Student: The target is nuclear transport factor 2B from Mesangiospermae: MSQMDPDAVSKAFVEHYYSTFDTNRVGLAGLYQEASMLTFEGQKIQGVQSIVAKLTSLPFQQCKHHISTVDCQPSGPASGMLVFVSGNLQLAGEEHALKFSQMFHLMPTPQGSFYVFNDIFRLNYA

The starting antibody Fv, numbered sequentially along each chain, is: VH: QVQLVQSGAEVKKPGASVKVSCKAFGYTFIHHAIHWVRQAPGQGLEWVGWISPASGETNYAQKFQGRVTMTRDTSISTAYMELSRLRSDDTAVYYCARSGVFVVLFDIWGQGTMVTVSS VL: DIQMTQSPSSVSASVGDRVTIACRASESISPNDNWYQQRPGKAPQLLIYAAINLQSGVPSRFSGSGSGTDFTLTINSLQPEDFATYYCQQTKAAELTFGGGTKLEIK

Backbone model:
Amino acid sequence: MSQMDPDAVSKAFVEHYYSTFDTNRVGLAGLYQEASMLTFEGQKIQGVQSIVAKLTSLPFQQCKHHISTVDCQPSGPASGMLVFVSGNLQLAGEEHALKFSQMFHLMPTPQGSFYVFNDIFRLNYA
Amino acid sequence: QVQLVQSGAEVKKPGASVKVSCKAFGYTFIHHAIHWVRQAPGQGLEWVGWISPASGETNYAQKFQGRVTMTRDTSISTAYMELSRLRSDDTAVYYCARSGVFVVLFDIWGQGTMVTVSS
Amino acid sequence: DIQMTQSPSSVSASVGDRVTIACRASESISPNDNWYQQRPGKAPQLLIYAAINLQSGVPSRFSGSGSGTDFTLTINSLQPEDFATYYCQQTKAAELTFGGGTKLEIK
Repeated sequence: MSQMDPDAVSKAFVEHYYSTFDTNRVGLAGLYQEASMLTFEGQKIQGVQSIVAKLTSLPFQQCKHHISTVDCQPSGPASGMLVFVSGNLQLAGEEHALKFSQMFHLMPTPQGSFYVFNDIFRLNYA
Repeated sequence: QVQLVQSGAEVKKPGASVKVSCKAFGYTFIHHAIHWVRQAPGQGLEWVGWISPASGETNYAQKFQGRVTMTRDTSISTAYMELSRLRSDDTAVYYCARSGVFVVLFDIWGQGTMVTVSS
Repeated sequence: DIQMTQSPSSVSASVGDRVTIACRASESISPNDNWYQQRPGKAPQLLIYAAINLQSGVPSRFSGSGSGTDFTLTINSLQPEDFATYYCQQTKAAELTFGGGTKLEIK
């Protein structure tokens, strides 16, 4: 079997992303490019510098993401992947975790890796 | 343990071809692009190209286009680089390296294969 | 092609010194700069990726900085094992390129 396993790749991405977010957030810079867009609770942010600045400025000084579900699909003939995540975000000092959903659209790079082309984060307050 | 193990040194005459192998151990071969980098004696690093083990897709540096062919055999987790119409200035150590899946970086390198081209 | 111009080409230093190595790209590559260390007769080893991120297992005396076209590798409190050649690498373009290298020698 010479084909990539999308579920395995998506699981590895989710583990890498949230581990880096929770322990070394500035390290997320390598996952985005100038064409990347983050929508965070409705705020649209484009480009590596602005996205990382947004993520590092969040009032989540000490936090832990607990992943409940990961779904993935190919995003068409361009070898991209859609990754949909649901889970809980535990903030230090808070009794109750925040429920969240996040969608990543991973696209191949010309160098044979993947990057986050689109990123949509939503707290689920309903 | 994660490693890349390359085939042994080669001595070739100008005009010949050489095929270097790179066998992966300890990780899922098809998830990581394999890049090839060469280093002439006493010189710096020069990127040759990459192959996707999953799809077989390749991309070559312009300098090597038409002379290099990268292939792989996923059943034995092995990538290959073949360089044809060799010249004396192709004398170098040829490295394979694994790229990060999500960040372009070379975290695991083979030990290198010396290819000597002499009359 | 994105050209990577690395300076100096060599530097002599003593154990305990602070050393700074510069790399300039011919166009903006931010943050797509990596740094590698190569000891004589060995394959390169990754030190820094995406300009500022320390690879796992690399001592904290190594750091990366820079943006746009200008990038720097800094070694604080040089150790005997740090005498090697250092290469920067851009990863923005489809054709990857390395700097010419900086040989760090013991004084």

Tutor: All the structures and binding effects we discuss are computed predictions, not measurements.

Student: Is light p.Asn53Val predicted to hold the target more firmly than the starting design does?

Tutor: Yes, more firmly, so this variant becomes the incumbent, on which further changes are built. In CDR-L2, light Asn53 only grazes target Asn24 and Gly27, whereas valine rests against target Val26 and Gly27. A small nonpolar side chain probably suits that helical patch better.

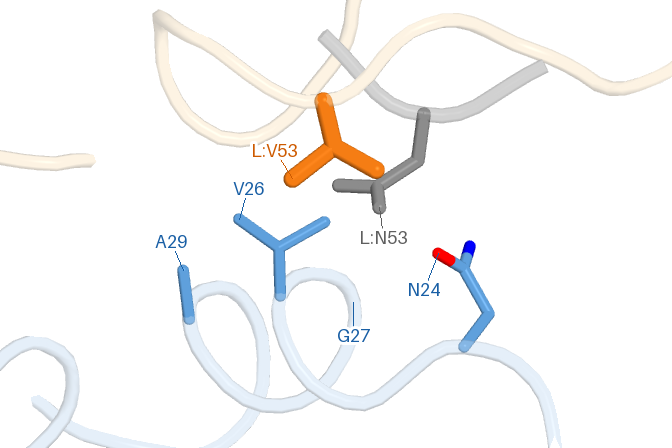
Light p.Asn53Val, with the old side chain gray, the new one orange, and target Asn24, Val26, Gly27 and Ala29 blue. In every panel, a dashed line is a polar contact in that particular model; a bond that most other predictions lack is treated as absent in the text.

Student: How does light p.Asn32Ser compare with the incumbent in predicted affinity?

Tutor: It falls short. Light Asn32 in CDR-L1 hydrogen-bonds to target Gln33, while serine makes no lasting contact, probably because it is too short. Neighboring light Pro31 also loses touch with that glutamine.

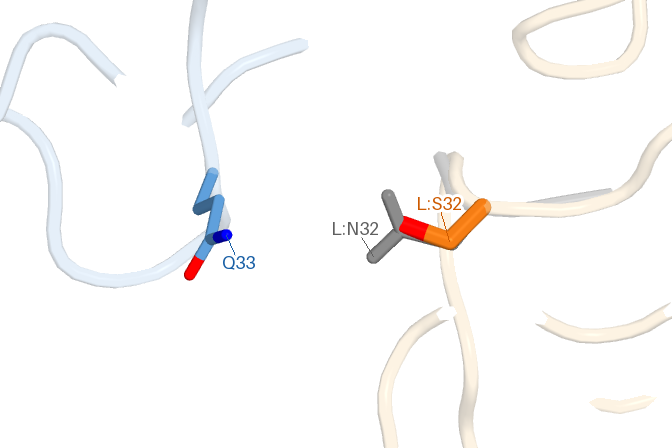
Light p.Asn32Ser beside target Gln33.

Student: Explain what heavy p.Phe102Ser does to binding.

Tutor: It greatly impairs predicted binding. Heavy Phe102 in CDR-H3 lays its ring against target Ala12, Phe13 and His16. Serine only brushes target Phe13, Leu31, Ser113 and Phe114, and presumably leaves a largely hydrophobic space unfilled.

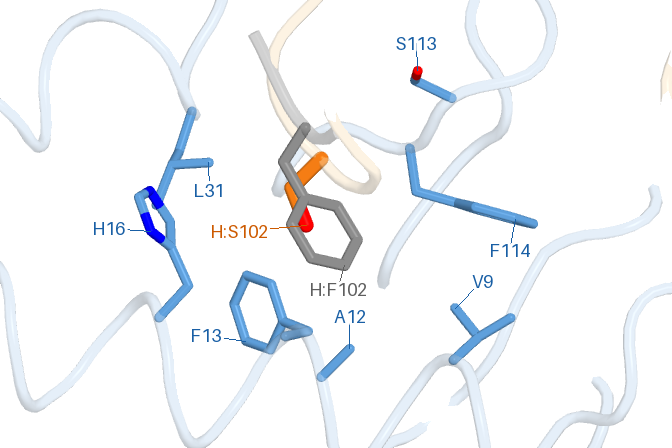
Heavy p.Phe102Ser among target Ala12, Phe13, His16, Leu31 and Phe114.

Student: Would heavy p.Phe102Met + light p.Val53Glu be expected to grip the target more firmly?

Tutor: No, far less firmly. The pair replaces the ring against target Phe13 and the valine against target Val26. The modelled complex is too uncertain to read new contacts from, and neither change can be blamed alone.

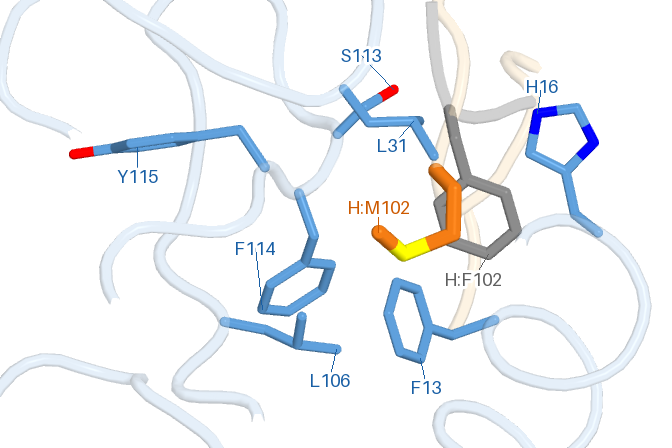
Heavy p.Phe102Met with target Phe13, His16, Leu31, Leu106 and Phe114.

Student: How does heavy p.Ser99Val measure up?

Tutor: It outperforms the incumbent in predicted affinity and is carried forward. Heavy Ser99 in CDR-H3 has no stable contact, while valine lightly touches target Gln111, Gly112 and Ser113. Nearby, heavy His35 and Val101 gain hydrogen bonds to the backbones of target Gln111 and Phe114, respectively, though Val101 loses one to target Ser113. The benefit may come from seating these neighbors better.

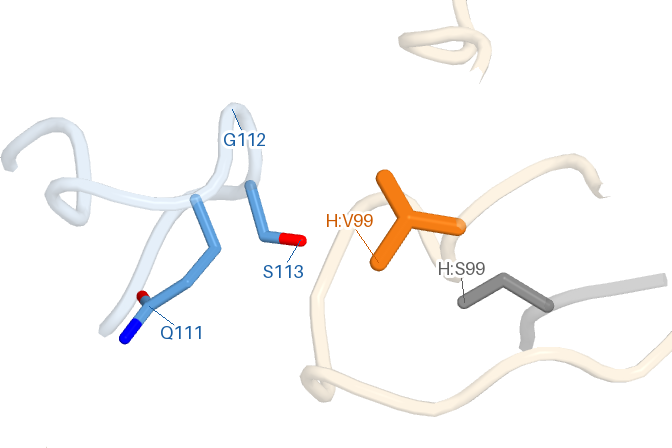
Heavy p.Ser99Val beside target Gln111, Gly112 and Ser113.

Student: What does light p.Ile52Met do to binding?

Tutor: It leaves predicted binding about the same, so isoleucine stays. Light Ile52 in CDR-L2 skims target Val26, and methionine finds no steady partner. The bond from light Asn32 to target Gln33 also disappears, so its loss may not fully explain the earlier serine result.

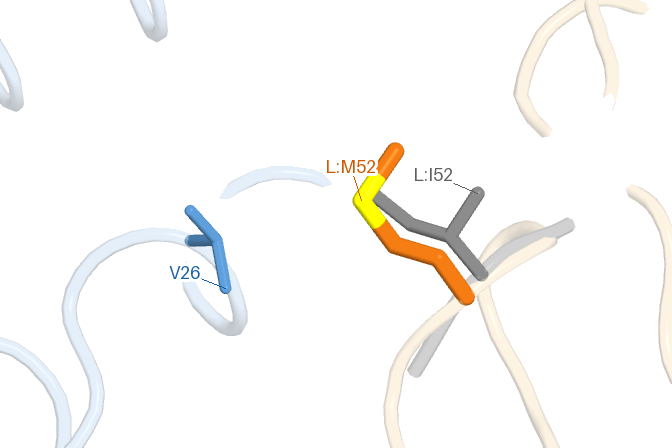
Light p.Ile52Met near target Val26.

Student: I'm curious whether heavy p.Val99Ile gives a firmer modelled hold.

Tutor: No, about as firm, and valine remains. Isoleucine settles against target Gln111, which valine only grazes, but the extra carbon brings no evident benefit.

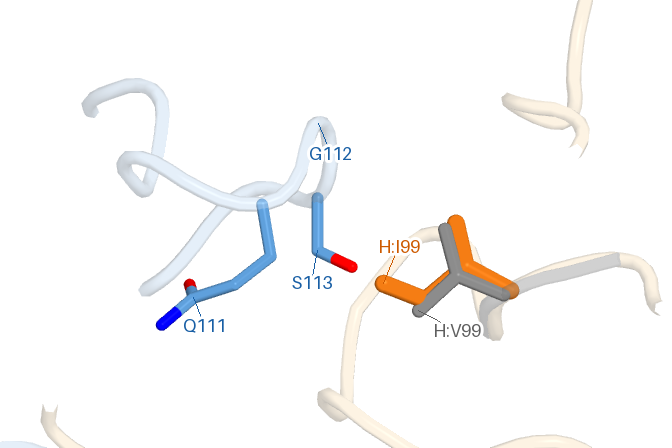
Heavy p.Val99Ile beside target Gln111, Gly112 and Ser113.

Student: Where does heavy p.His31Ile stand against the incumbent?

Tutor: It matches it closely in computed affinity and is not kept. Heavy His31 in CDR-H1 brushes target Met4, Ala8 and Val9, and isoleucine brushes only Met4. Neither sits snugly on this nonpolar patch.

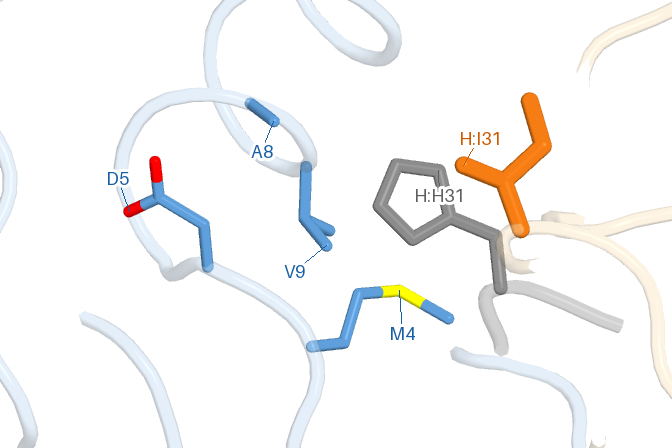
Heavy p.His31Ile near target Met4, Asp5, Ala8 and Val9.

Student: Explain the effect of heavy p.Asn59Asp.

Tutor: Predicted binding is essentially unchanged, so asparagine stays. Both side chains at this CDR-H2 position just reach target Pro110, which offers no charged partner for aspartate.

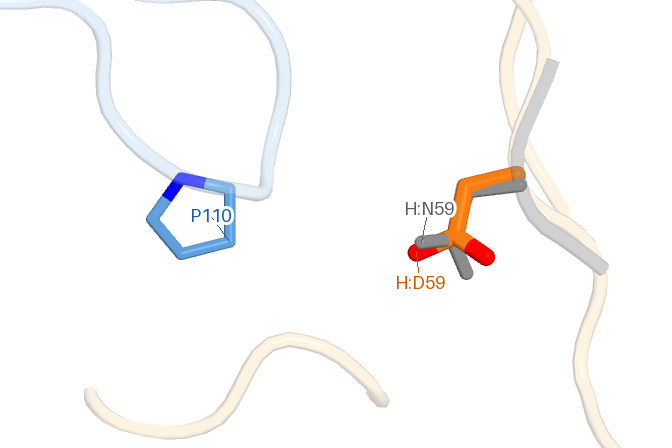
Heavy p.Asn59Asp near target Pro110.

Student: Does heavy p.Val101His + heavy p.Phe102Leu leave the target bound more firmly in the predictions?

Tutor: No, much less firmly. Heavy His101 keeps valine's backbone hydrogen bond with target Phe114. Heavy Phe102 lies against target Val9, Ala12 and Phe13 in the incumbent, whereas leucine meets Phe13, His16 and Leu31. Light Asn32 also loses its bond to target Gln33. Losing the ring is a plausible cause, but the histidine may contribute.

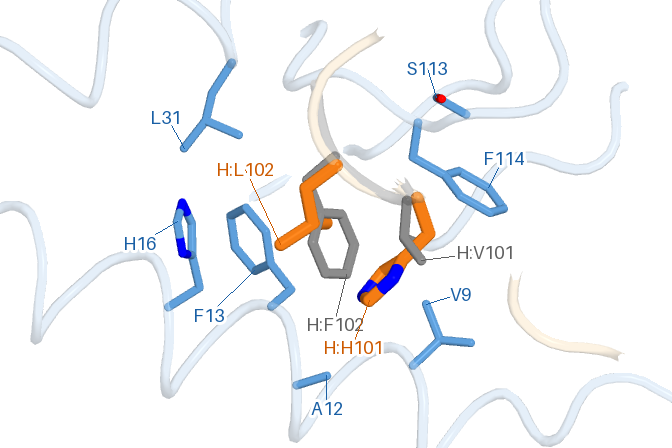
Heavy p.Val101His + heavy p.Phe102Leu with target Val9, Ala12, Phe13, His16, Leu31 and Phe114.

Student: How does the light p.Lys92Tyr variant compare?

Tutor: Its predicted affinity is level with the incumbent's, and lysine stays. Light Lys92 in CDR-L3 hydrogen-bonds to target Gln111 through its backbone, while tyrosine hardly touches that residue. Light Ala94 gains contact with target Pro110, which may compensate.

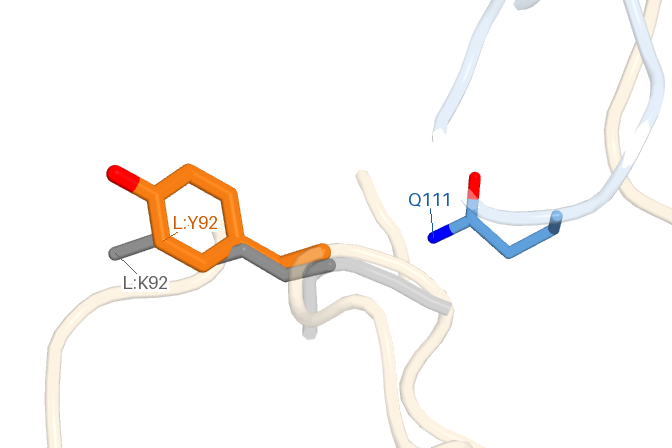
Light p.Lys92Tyr near target Gln111.

Student: What does heavy p.Phe102Tyr do?

Tutor: It impairs modelled binding. Tyrosine keeps the ring's contacts with target Ala12 and Phe13 and hydrogen-bonds to the backbones of target Val9 and Phe13, but loses the packing against Val9. Those bonds may not repay the cost of taking a hydroxyl out of water.

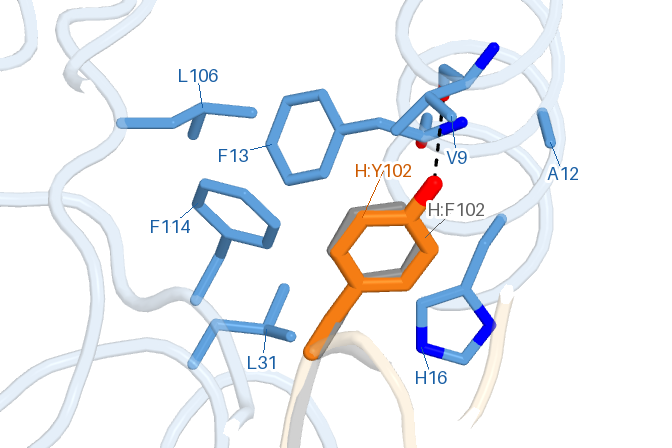
Heavy p.Phe102Tyr among target Val9, Ala12, Phe13 and Phe114.

Student: Is heavy p.His31Met + light p.Pro31Leu expected to bind more firmly than the incumbent?

Tutor: Yes, more firmly, and both changes are carried forward. Heavy Met31 rests on target Val9, which histidine only skims. In CDR-L1, light Leu31 keeps proline's contact with target Val48 and adds Gln49. Both seem to fit nonpolar surface against a helix, but their contributions cannot be separated.

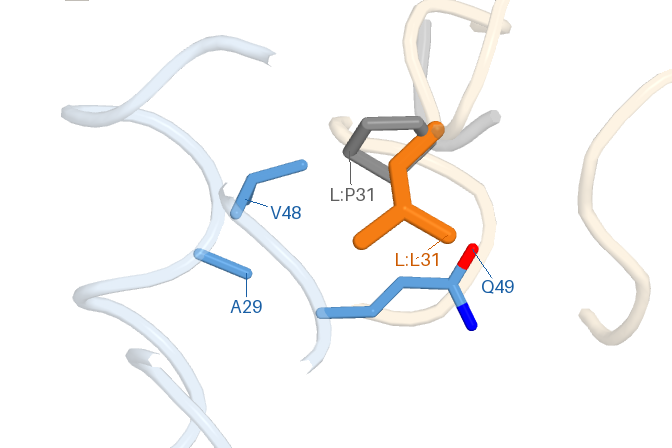
Light p.Pro31Leu beside target Ala29, Val48 and Gln49.

Student: I would like to know how light p.Lys92Thr compares with this incumbent.

Tutor: It is a close match in predicted affinity and is not adopted. As with tyrosine, the backbone bond to target Gln111 gives way to a faint touch, suggesting that this particular bond is dispensable.

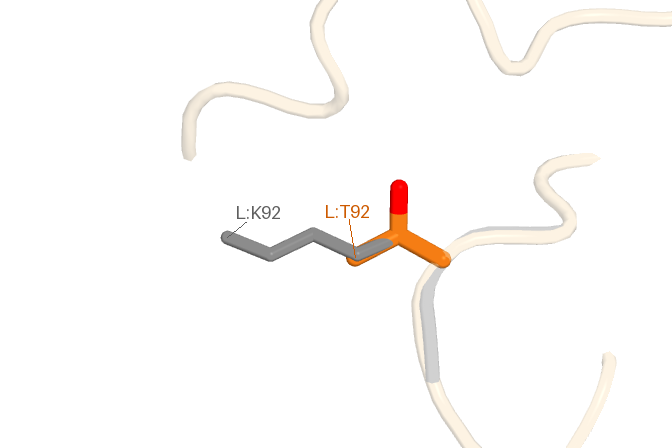
Light p.Lys92Thr, with no target residue close enough to draw.

Student: Explain what heavy p.Leu105Ala + light p.Asp33Leu does.

Tutor: It leaves computed binding about where it is, and the incumbent stands. Neither position, in CDR-H3 and CDR-L1 respectively, holds a steady target contact before or after, which probably explains the tolerance.

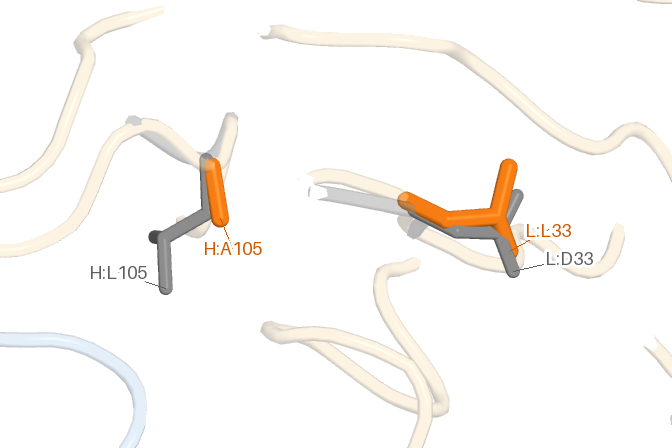
Heavy p.Leu105Ala + light p.Asp33Leu, with no target residue near enough to show.

Student: Does heavy p.Val99Leu + heavy p.Leu105His tighten the predicted hold?

Tutor: No, it is about as firm, so neither is kept. Heavy Leu99 presses on target Gln111, Gly112 and Ser113 more fully than valine does, but heavy Ala33 loses contact with Gly112. Heavy His105, like the leucine it replaces, has no stable contact.

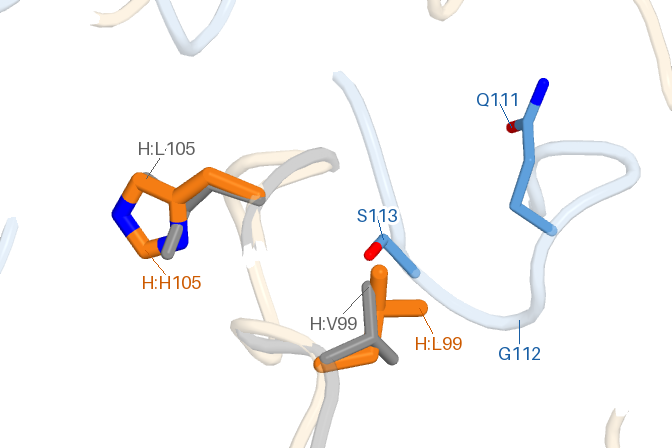
Heavy p.Val99Leu + heavy p.Leu105His with target Gln111, Gly112 and Ser113.

Student: How does heavy p.Val99Asn compare?

Tutor: It closely matches the incumbent's predicted affinity, and valine stays. Asparagine replaces valine's glancing contacts with hydrogen bonds to target Ser113 and the backbone of target Gln111. Polar bonding apparently serves here as well as nonpolar filling.

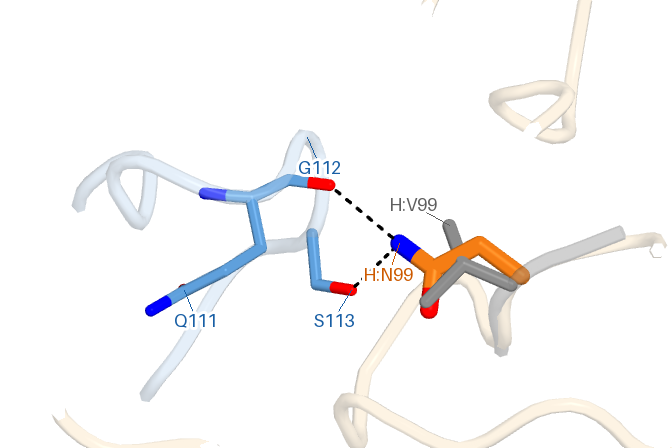
Heavy p.Val99Asn beside target Gln111, Gly112 and Ser113.

Student: Which design comes out best overall?

Tutor: The one carrying heavy p.His31Met + heavy p.Ser99Val + light p.Pro31Leu + light p.Asn53Val. It is predicted to bind far better than the start, with a confidently modelled interface. Its sequence is: VH: QVQLVQSGAEVKKPGASVKVSCKAFGYTFIMHAIHWVRQAPGQGLEWVGWISPASGETNYAQKFQGRVTMTRDTSISTAYMELSRLRSDDTAVYYCARVGVFVVLFDIWGQGTMVTVSS VL: DIQMTQSPSSVSASVGDRVTIACRASESISLNDNWYQQRPGKAPQLLIYAAIVLQSGVPSRFSGSGSGTDFTLTINSLQPEDFATYYCQQTKAAELTFGGGTKLEIK

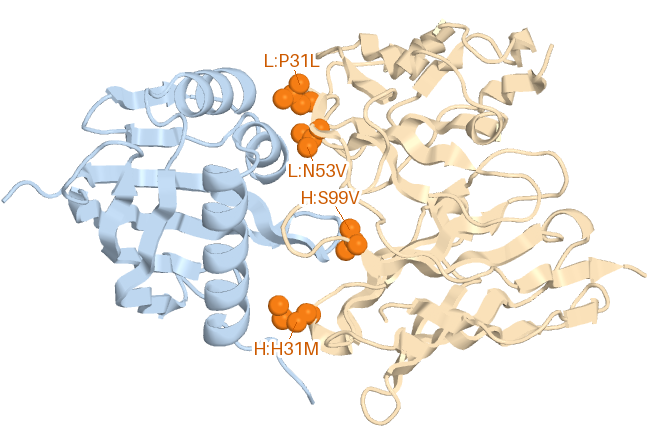
The whole final complex, with the target pale blue, the binder pale orange and side chains that differ from the start as orange spheres.

Student: What does this target want from a binder?

Tutor: Above all, the predictions favor phenylalanine at heavy 102, against target Val9, Ala12, Phe13 and Phe114. They also place the target loop around Pro110 and Gln111 against heavy His35, Trp50 and Val104, light Leu96 and the CDR-L3 backbone, although no variant tests those four side chains. Beside that loop, heavy 99 does better with something larger than serine, whether aliphatic or asparagine.

Around this core, they favor valine at light 53 by target Gly27, asparagine at light 32 facing target Gln33, and the pairing of heavy Met31 on target Val9 with light Leu31 on target Val48 and Gln49. Heavy 59 and 105 and light 33, 52 and 92 tolerate the changes tried without gaining from them. The predictions argue against shortening light Asn32 to serine, and against removing the ring of heavy Phe102 or giving it a hydroxyl, even one that makes new hydrogen bonds.